# Interface chemistry of a minibinder for an OriC-binding nucleoid-associated protein

A helical surface that mixes exposed aromatic rings with charged and polar groups poses a double problem: a binder must cover the rings while leaving the polar groups either a partner or access to water. The OriC-binding nucleoid-associated protein from *Atlantibacter* presented such a surface to a minibinder of 75 residues.

Target sequence: MTVQDYLFKFRKITTLESLEKLFDHLNYSLSDNQEMINMYRAADHRRAEIVSGGRLYDLGQVPKTVWRFVQ

Starting binder sequence: SSLADLSPAEAERIKAAIEARMREVLAEHGLSGVEIRVFPYESENGIRFAFLAALPKGSEDLYRILRREAREVAQ

Backbone model:
Amino acid sequence: MTVQDYLFKFRKITTLESLEKLFDHLNYSLSDNQEMINMYRAADHRRAEIVSGGRLYDLGQVPKTVWRFVQ
Amino acid sequence: SSLADLSPAEAERIKAAIEARMREVLAEHGLSGVEIRVFPYESENGIRFAFLAALPKGSEDLYRILRREAREVAQ
Repeated sequence: MTVQDYLFKFRKITTLESLEKLFDHLNYSLSDNQEMINMYRAADHRRAEIVSGGRLYDLGQVPKTVWRFVQ
Repeated sequence: SSLADLSPAEAERIKAAIEARMREVLAEHGLSGVEIRVFPYESENGIRFAFLAALPKGSEDLYRILRREAREVAQ
């Protein structure tokens, strides 16, 4: 799955608590490094969207100022 | 934290620090033989680190502790 494919899955989720549960499940179940990287990138992006009050950004378009709120 | 231009030596130092902290936490929980993988990836916000620990089934709480600790070391 691509980064965009994982982001599409994560966009069904609107809270950090639920996102982290799905992230943890995927991280346990994935064994391929590239799949893990794609999933991690999408999860980081979705965290940024949720902390921005749910605003949707295209991949690579999250403002730098938002990233300081992402853990 | 910003890791925008990370040298190979800096990446290896951070990777080793994460591995060391994860092994400490695992040892505190009686799991000192668990396999760990830590590797860098390029995120939208610079270089970050991913990890995998071969934890027993039902170890979700320990995994969340490891994730928190790994992220703190990487900052």

All structures and changes in binding described here were computed, and none was measured at the bench.

At the start, the binder's two strands lay against the target helix bearing N33, I37, Y40 and D44. The loop between them reached target H45 and W67, while binder helix 2 faced target E20, D24 and Y28. Each design was made from, and compared with, the best one so far, called the reference. Its mutations were carried forward only if it scored above that reference.

## The strands and their surroundings

The first design changed R to V at position 37, E to F at position 42 and V to L at position 73. On strand 1, R37 had hydrogen-bonded to target N33, and the backbone of E42 to target R41; V73, in helix 2, had no lasting contact. The design scored below the reference. The binder adopted a different pose, with V37 against target W67 and V70 and F42 grazing target E17. Lost polar contacts may have allowed the shift, but no single mutation could be blamed.

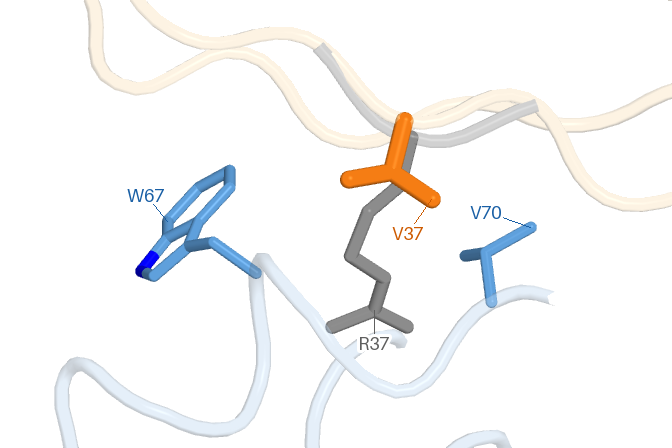
R to V at position 37 near target W67 and V70, with the old binder laid onto the new pose (old side chain gray, new one orange, target residues blue). In every panel, a dashed line is a polar contact in that particular model; the text counts only contacts that most of the models share.

The next combined Y to F at position 41, R to T at position 48 and F to Y at position 51, all on the strands. Y41 had rested on target I37, Y40 and R41 and hydrogen-bonded to D44. Binder R48 had formed a salt bridge with that same aspartate, and the F51 backbone had bonded to target N27 and Y40. This combination scored about level with the reference. F41 retained target I37 and Y40, T48 made no stable contact, and Y51 preserved the backbone bonds, suggesting that both links to target D44 were dispensable.

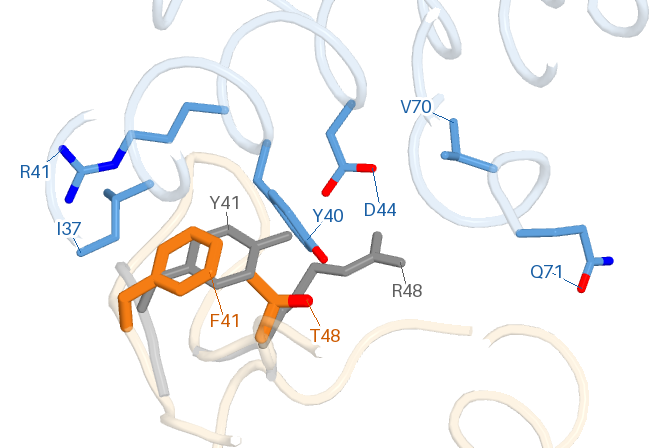
Y to F at position 41 and R to T at position 48, with target I37, Y40, R41 and D44.

In helix 2, E to S at position 60 replaced a residue with no persistent target contact. The result scored below the reference. Serine made no contact either, and although binder R48 now lay near the like charge of target R47, the contacts offered no clear explanation.

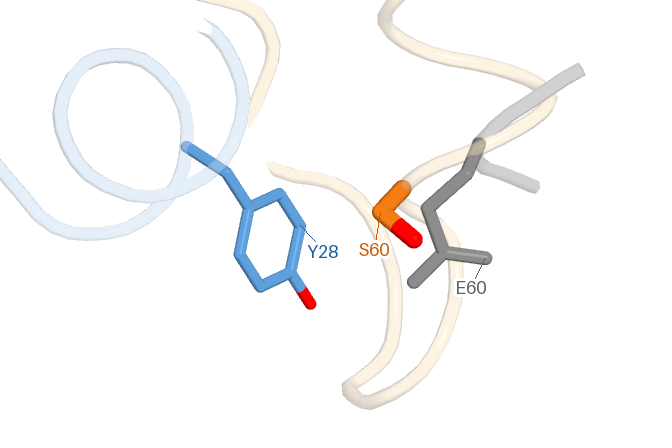
E to S at position 60, beside target Y28.

Another design brought together E to S at position 42, E to I at position 44 and A to W at position 50. The E42 backbone had bonded to target R41, and A50 on strand 2 had sat against target Y40. Loop residue E44 had touched target H45, G60 and W67, hydrogen-bonding to H45 and the G60 backbone. The design scored far below the reference, and the binder could not be placed reliably. Tryptophan may have crowded target Y40, though its effect was not isolated.

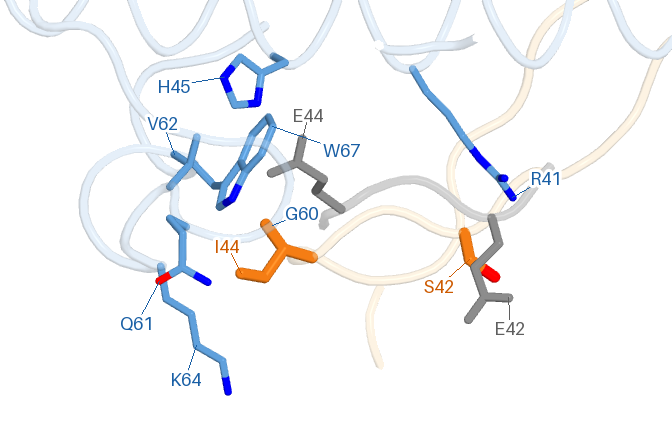
E to I at position 44 and E to S at position 42, with target R41, H45, G60 and W67.

R to N at position 37 shortened the side chain that had hydrogen-bonded to target N33. It scored on a par with the reference. Asparagine only brushed N33, so the original bond probably contributed little.

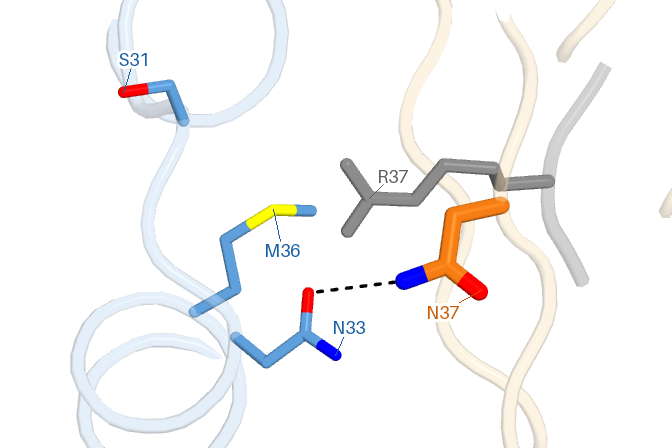
R to N at position 37, with target S31, N33 and M36.

On strand 2, R to S at position 48 replaced the salt-bridge partner of target D44. The score was essentially unchanged. Serine scarcely reached the aspartate, which gained a hydrogen bond from binder S43. That bond may have compensated, or the salt bridge may have offered little over solvation by water.

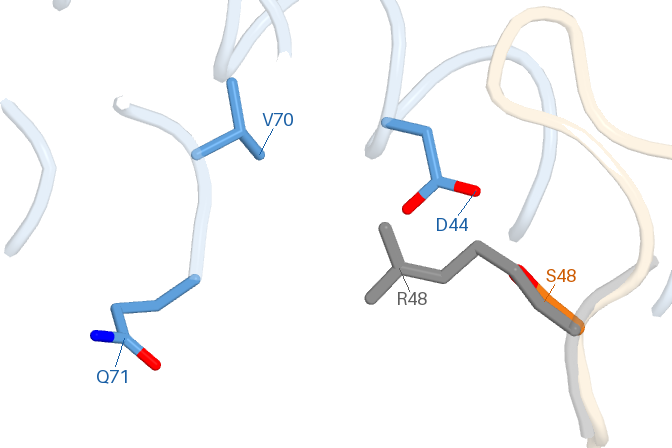
R to S at position 48, with target D44, V70 and Q71.

## The loop between the strands, with helix 2

E to I at position 44 was then made alone, replacing the glutamate that lay among target H45, G60 and W67. This design scored below the reference. Isoleucine leaned on target D44 and W67 without the glutamate's hydrogen bonds, while binder S43 bonded to target D44. A branched hydrocarbon plausibly suited this partly polar site poorly.

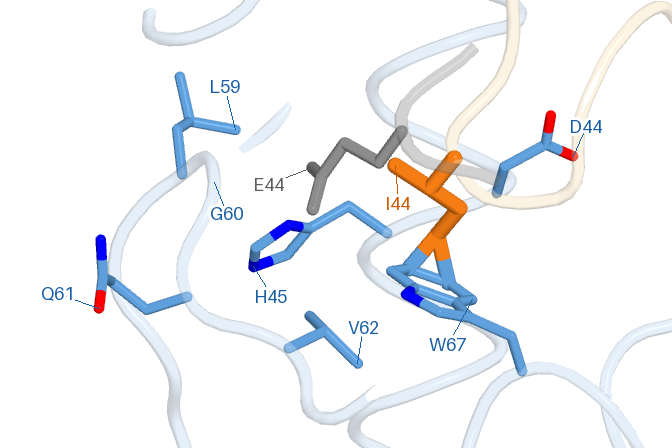
E to I at position 44, with target D44, H45, G60 and W67.

E to L at position 44 exchanged the same glutamate for an isomer of isoleucine. It scored far below the reference. Leucine touched only target W67, and the backbones of binder P56 and G58 gained bonds to target Y28. A bulky nonpolar group again appeared unsuitable, though the contacts did not explain the larger drop.

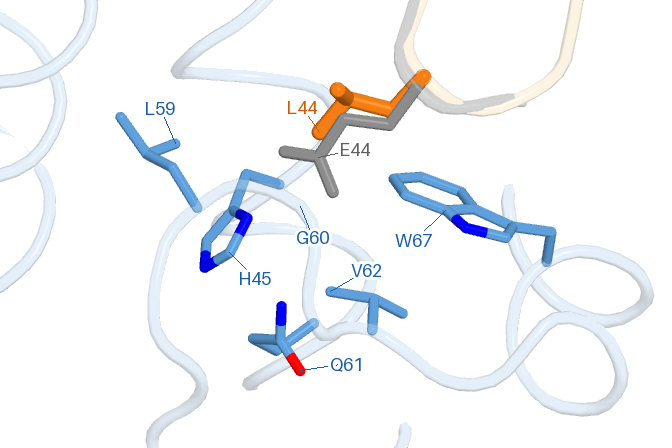
E to L at position 44, with target H45, G60 and W67.

E to L at position 44 also appeared alongside Y to R at position 41 and R to N at position 67. Y41 had covered target I37, Y40 and R41, while R67 in helix 2 had touched target F23 and formed salt bridges with E20 and D24. Together they scored far below the reference, leaving no dependable model of the complex. Since the leucine alone had caused a large drop, the cost of the other two mutations remained unknown.

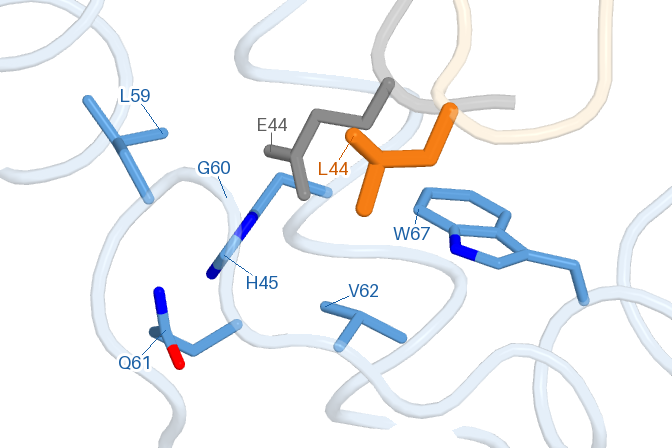
E to L at position 44 in the triple mutant, with target H45, G60 and W67.

The following design changed N to F at position 45, R to Y at position 67 and R to E at position 71. Loop residue N45 had touched target W67; in helix 2, R67 had paired with target E20 and D24, and R71 had lain near the like-charged target R47. The set scored below the reference. F45 met target D44 and W67, Y67 kept only target F23, and E71 hardly reached target Q71. The lost salt bridges were a plausible cause, but could not be separated from the other changes.

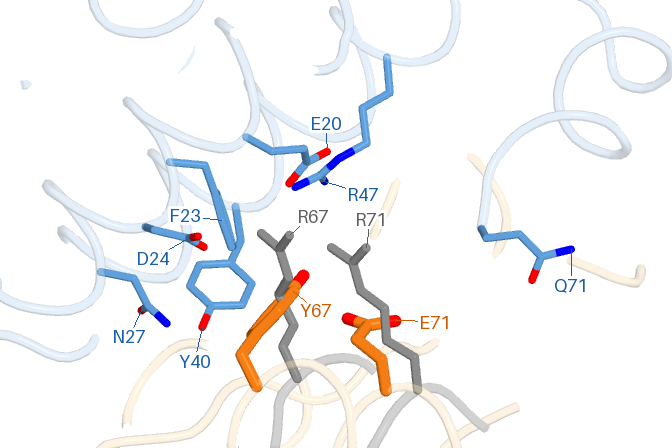
R to Y at position 67 and R to E at position 71, with target E20, F23, D24, R47 and Q71.

## Strand 2 and the face of helix 2

F to W at position 51 enlarged a strand 2 residue whose backbone had bonded to target N27 and Y40. The design scored above the reference and replaced it. W51 kept the backbone bond to Y40 only, but binder L52 now touched target S31, the P56 backbone bonded to target Y28, and Y63 bonded to target D24. Binder R67 left target F23 and the like-charged R47. The larger ring probably acted indirectly, by adjusting how the binder sat.

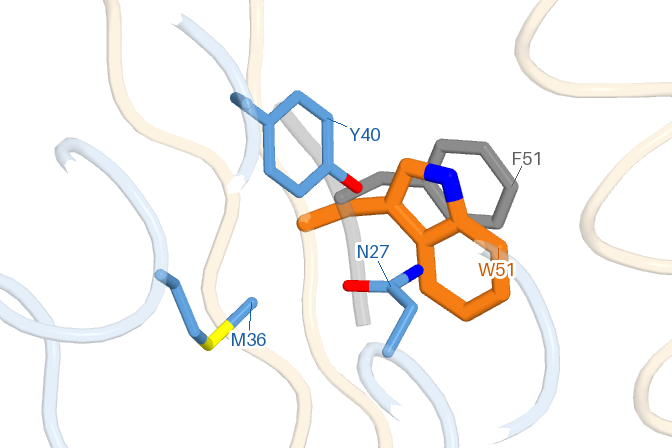
F to W at position 51, with target N27, M36 and Y40.

With W51 in place, R to P at position 64 altered a helix 2 residue that had no regular target contact. It too scored above the reference and was carried forward. Proline lay against target D24, and binder R67 settled onto target E20 and F23, although binder L55, P56 and S59 lost contacts with target Y28. Proline usually strains a helix, but here its compact ring may have permitted a closer approach.

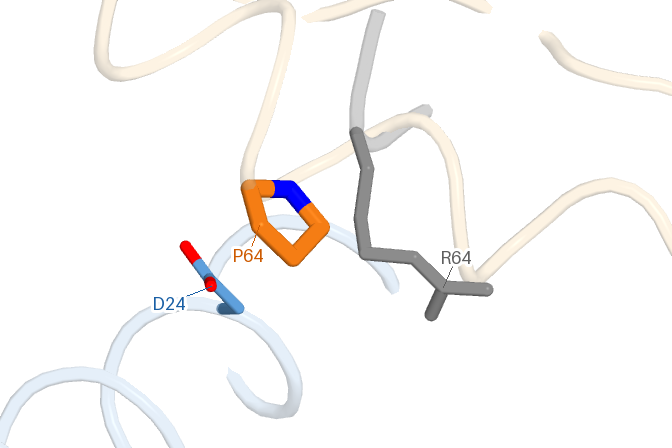
R to P at position 64, beside target D24.

## Across the strands, loop and helix

The reference now carried W51 and P64. On strand 1, M replaced the aromatic ring that had covered target N33, M36 and I37, in the mutation F to M at position 39. The two designs scored about the same. Methionine retained only target N33, while binder E60 gained a hydrogen bond to target Y28, so the ring appeared unnecessary.

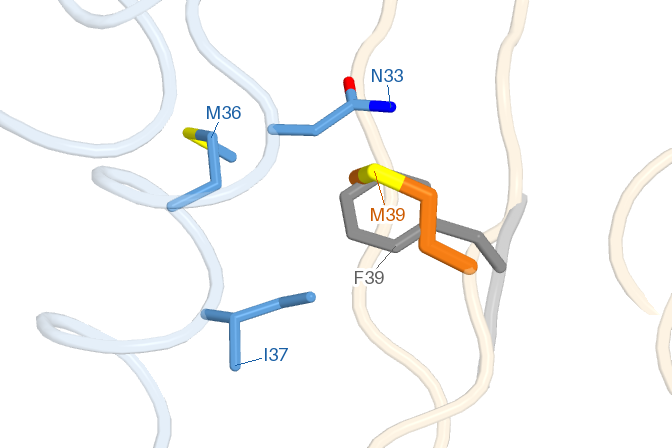
F to M at position 39, with target N33, M36 and I37.

E to D at position 44 shortened the loop side chain that reached target H45, G60 and W67, while keeping its charge. It scored level with the reference. Aspartate touched only W67, which suggested that the glutamate's hydrogen bonds were not essential.

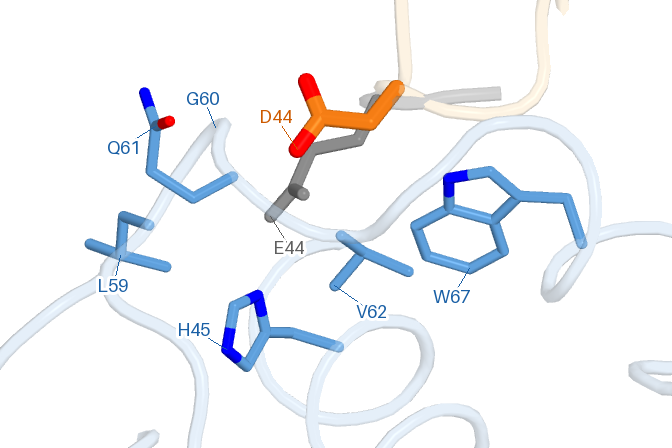
E to D at position 44, with target H45, G60 and W67.

W to L at position 51 put a smaller, aliphatic side chain on the residue whose backbone bonded to target Y40. This design scored far below the reference. The L51 backbone bonded to both target N27 and Y40, but binder P64 lost its contact with target D24. Backbone bonds evidently did not suffice, and since F, Y and W had all been tolerated, an aromatic ring probably helped seat the binder.

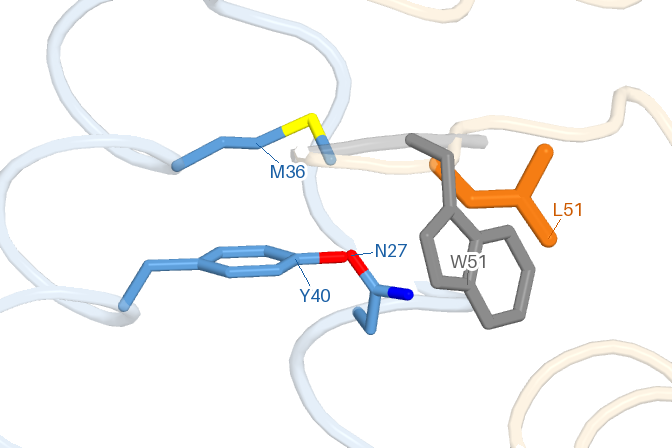
W to L at position 51, with target N27, M36 and Y40.

E to G at position 44 removed the side chain facing target H45, G60 and W67 altogether. The score hardly moved. Glycine just skimmed W67, while binder S43 bonded to target D44 and binder R48 to the backbone of target V70. The penalties for isoleucine and leucine therefore seemed to reflect nonpolar bulk more than missing bonds, although those mutations had been made on an earlier reference.

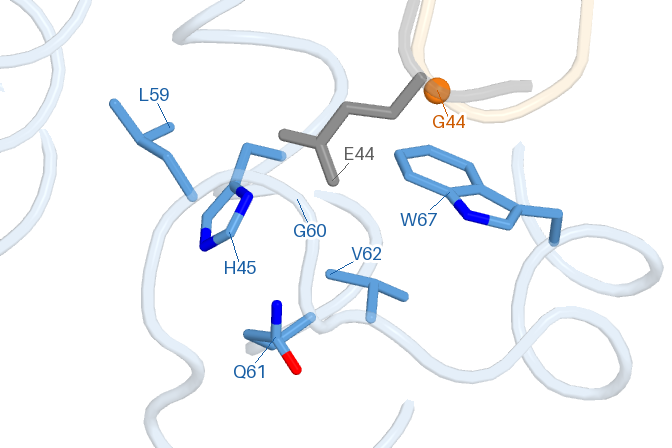
E to G at position 44, with target H45, G60 and W67.

A further design joined F to M at position 39, L to K at position 52 and Y to Q at position 63. F39 had covered target N33, M36 and I37; L52 on strand 2 had touched target S31 and M36; and Y63 in helix 2 had lain on target D24, N27 and Y28. The combination scored above the reference, and all three mutations were kept.

K52 hydrogen-bonded to the backbones of target N27, Y28 and L30 while still touching M36. Binder M39 met target N33 and M36, Q63 met target D24 and Y28, and binder W51 and E60 gained bonds to target Y40 and Y28, respectively. A lysine amine suits the free carbonyls at the end of a helix, making K52 a plausible source of the gain. M39 alone had been neutral, but K52 and Q63 were never separated.

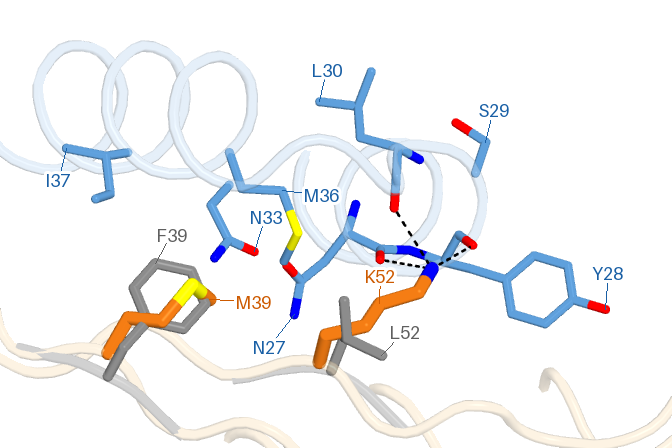
L to K at position 52 and F to M at position 39, with target N27, Y28, L30, N33 and M36.

In the loop, N to K at position 45 lengthened a residue that had rested on target W67. It scored about even with the reference and was not retained. Lysine kept that contact and bonded to the backbones of target W67 and V70. Those gains may have been offset as binder R48 approached target R47, W51 lost a bond to target Y40, and R67 lost packing against target D24.

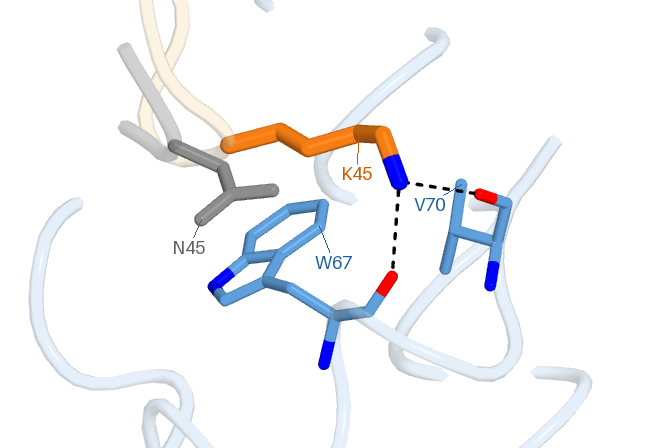
N to K at position 45, with target W67 and V70.

## The interface as a whole

The best design combined F to M at position 39, F to W at position 51, L to K at position 52, Y to Q at position 63 and R to P at position 64. It scored far above the starting binder, and its interface was predicted with confidence.

Final binder sequence: SSLADLSPAEAERIKAAIEARMREVLAEHGLSGVEIRVMPYESENGIRFAWKAALPKGSEDLQPILRREAREVAQ

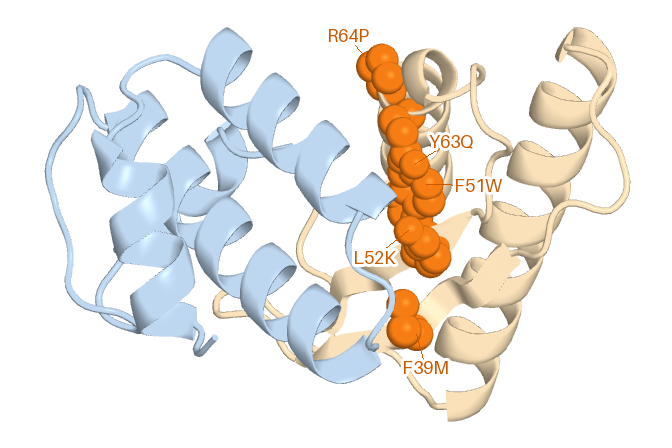
The whole final complex, with the target pale blue, the binder pale orange and side chains that differ from the start as orange spheres.

The predictions favored a binder whose strand 2 backbone bonded to target N27 and Y40, with an aromatic residue, preferably tryptophan, at position 51. Beside it, binder Y41 and the small A50 covered target Y40. Lysine at position 52, reaching the backbone of target N27, Y28 and L30, was favored in company with M39 and Q63. In helix 2, the preferred arrangement placed proline at position 64 against target D24, kept glutamate at position 60 near target Y28, and retained arginine at position 67 beside target E20 and D24, although that arginine was never varied alone.

Binder positions 37, 39, 45 and 48 each tolerated a substitution with little change in predicted binding, and position 44 accepted glutamate, aspartate or glycine. The predictions disfavored isoleucine or leucine at position 44, leucine at position 51 and serine at position 60. Less certainly, because they came only in combinations, a bulky residue at position 50 and loss of the positive charge at position 67 were also changes to avoid.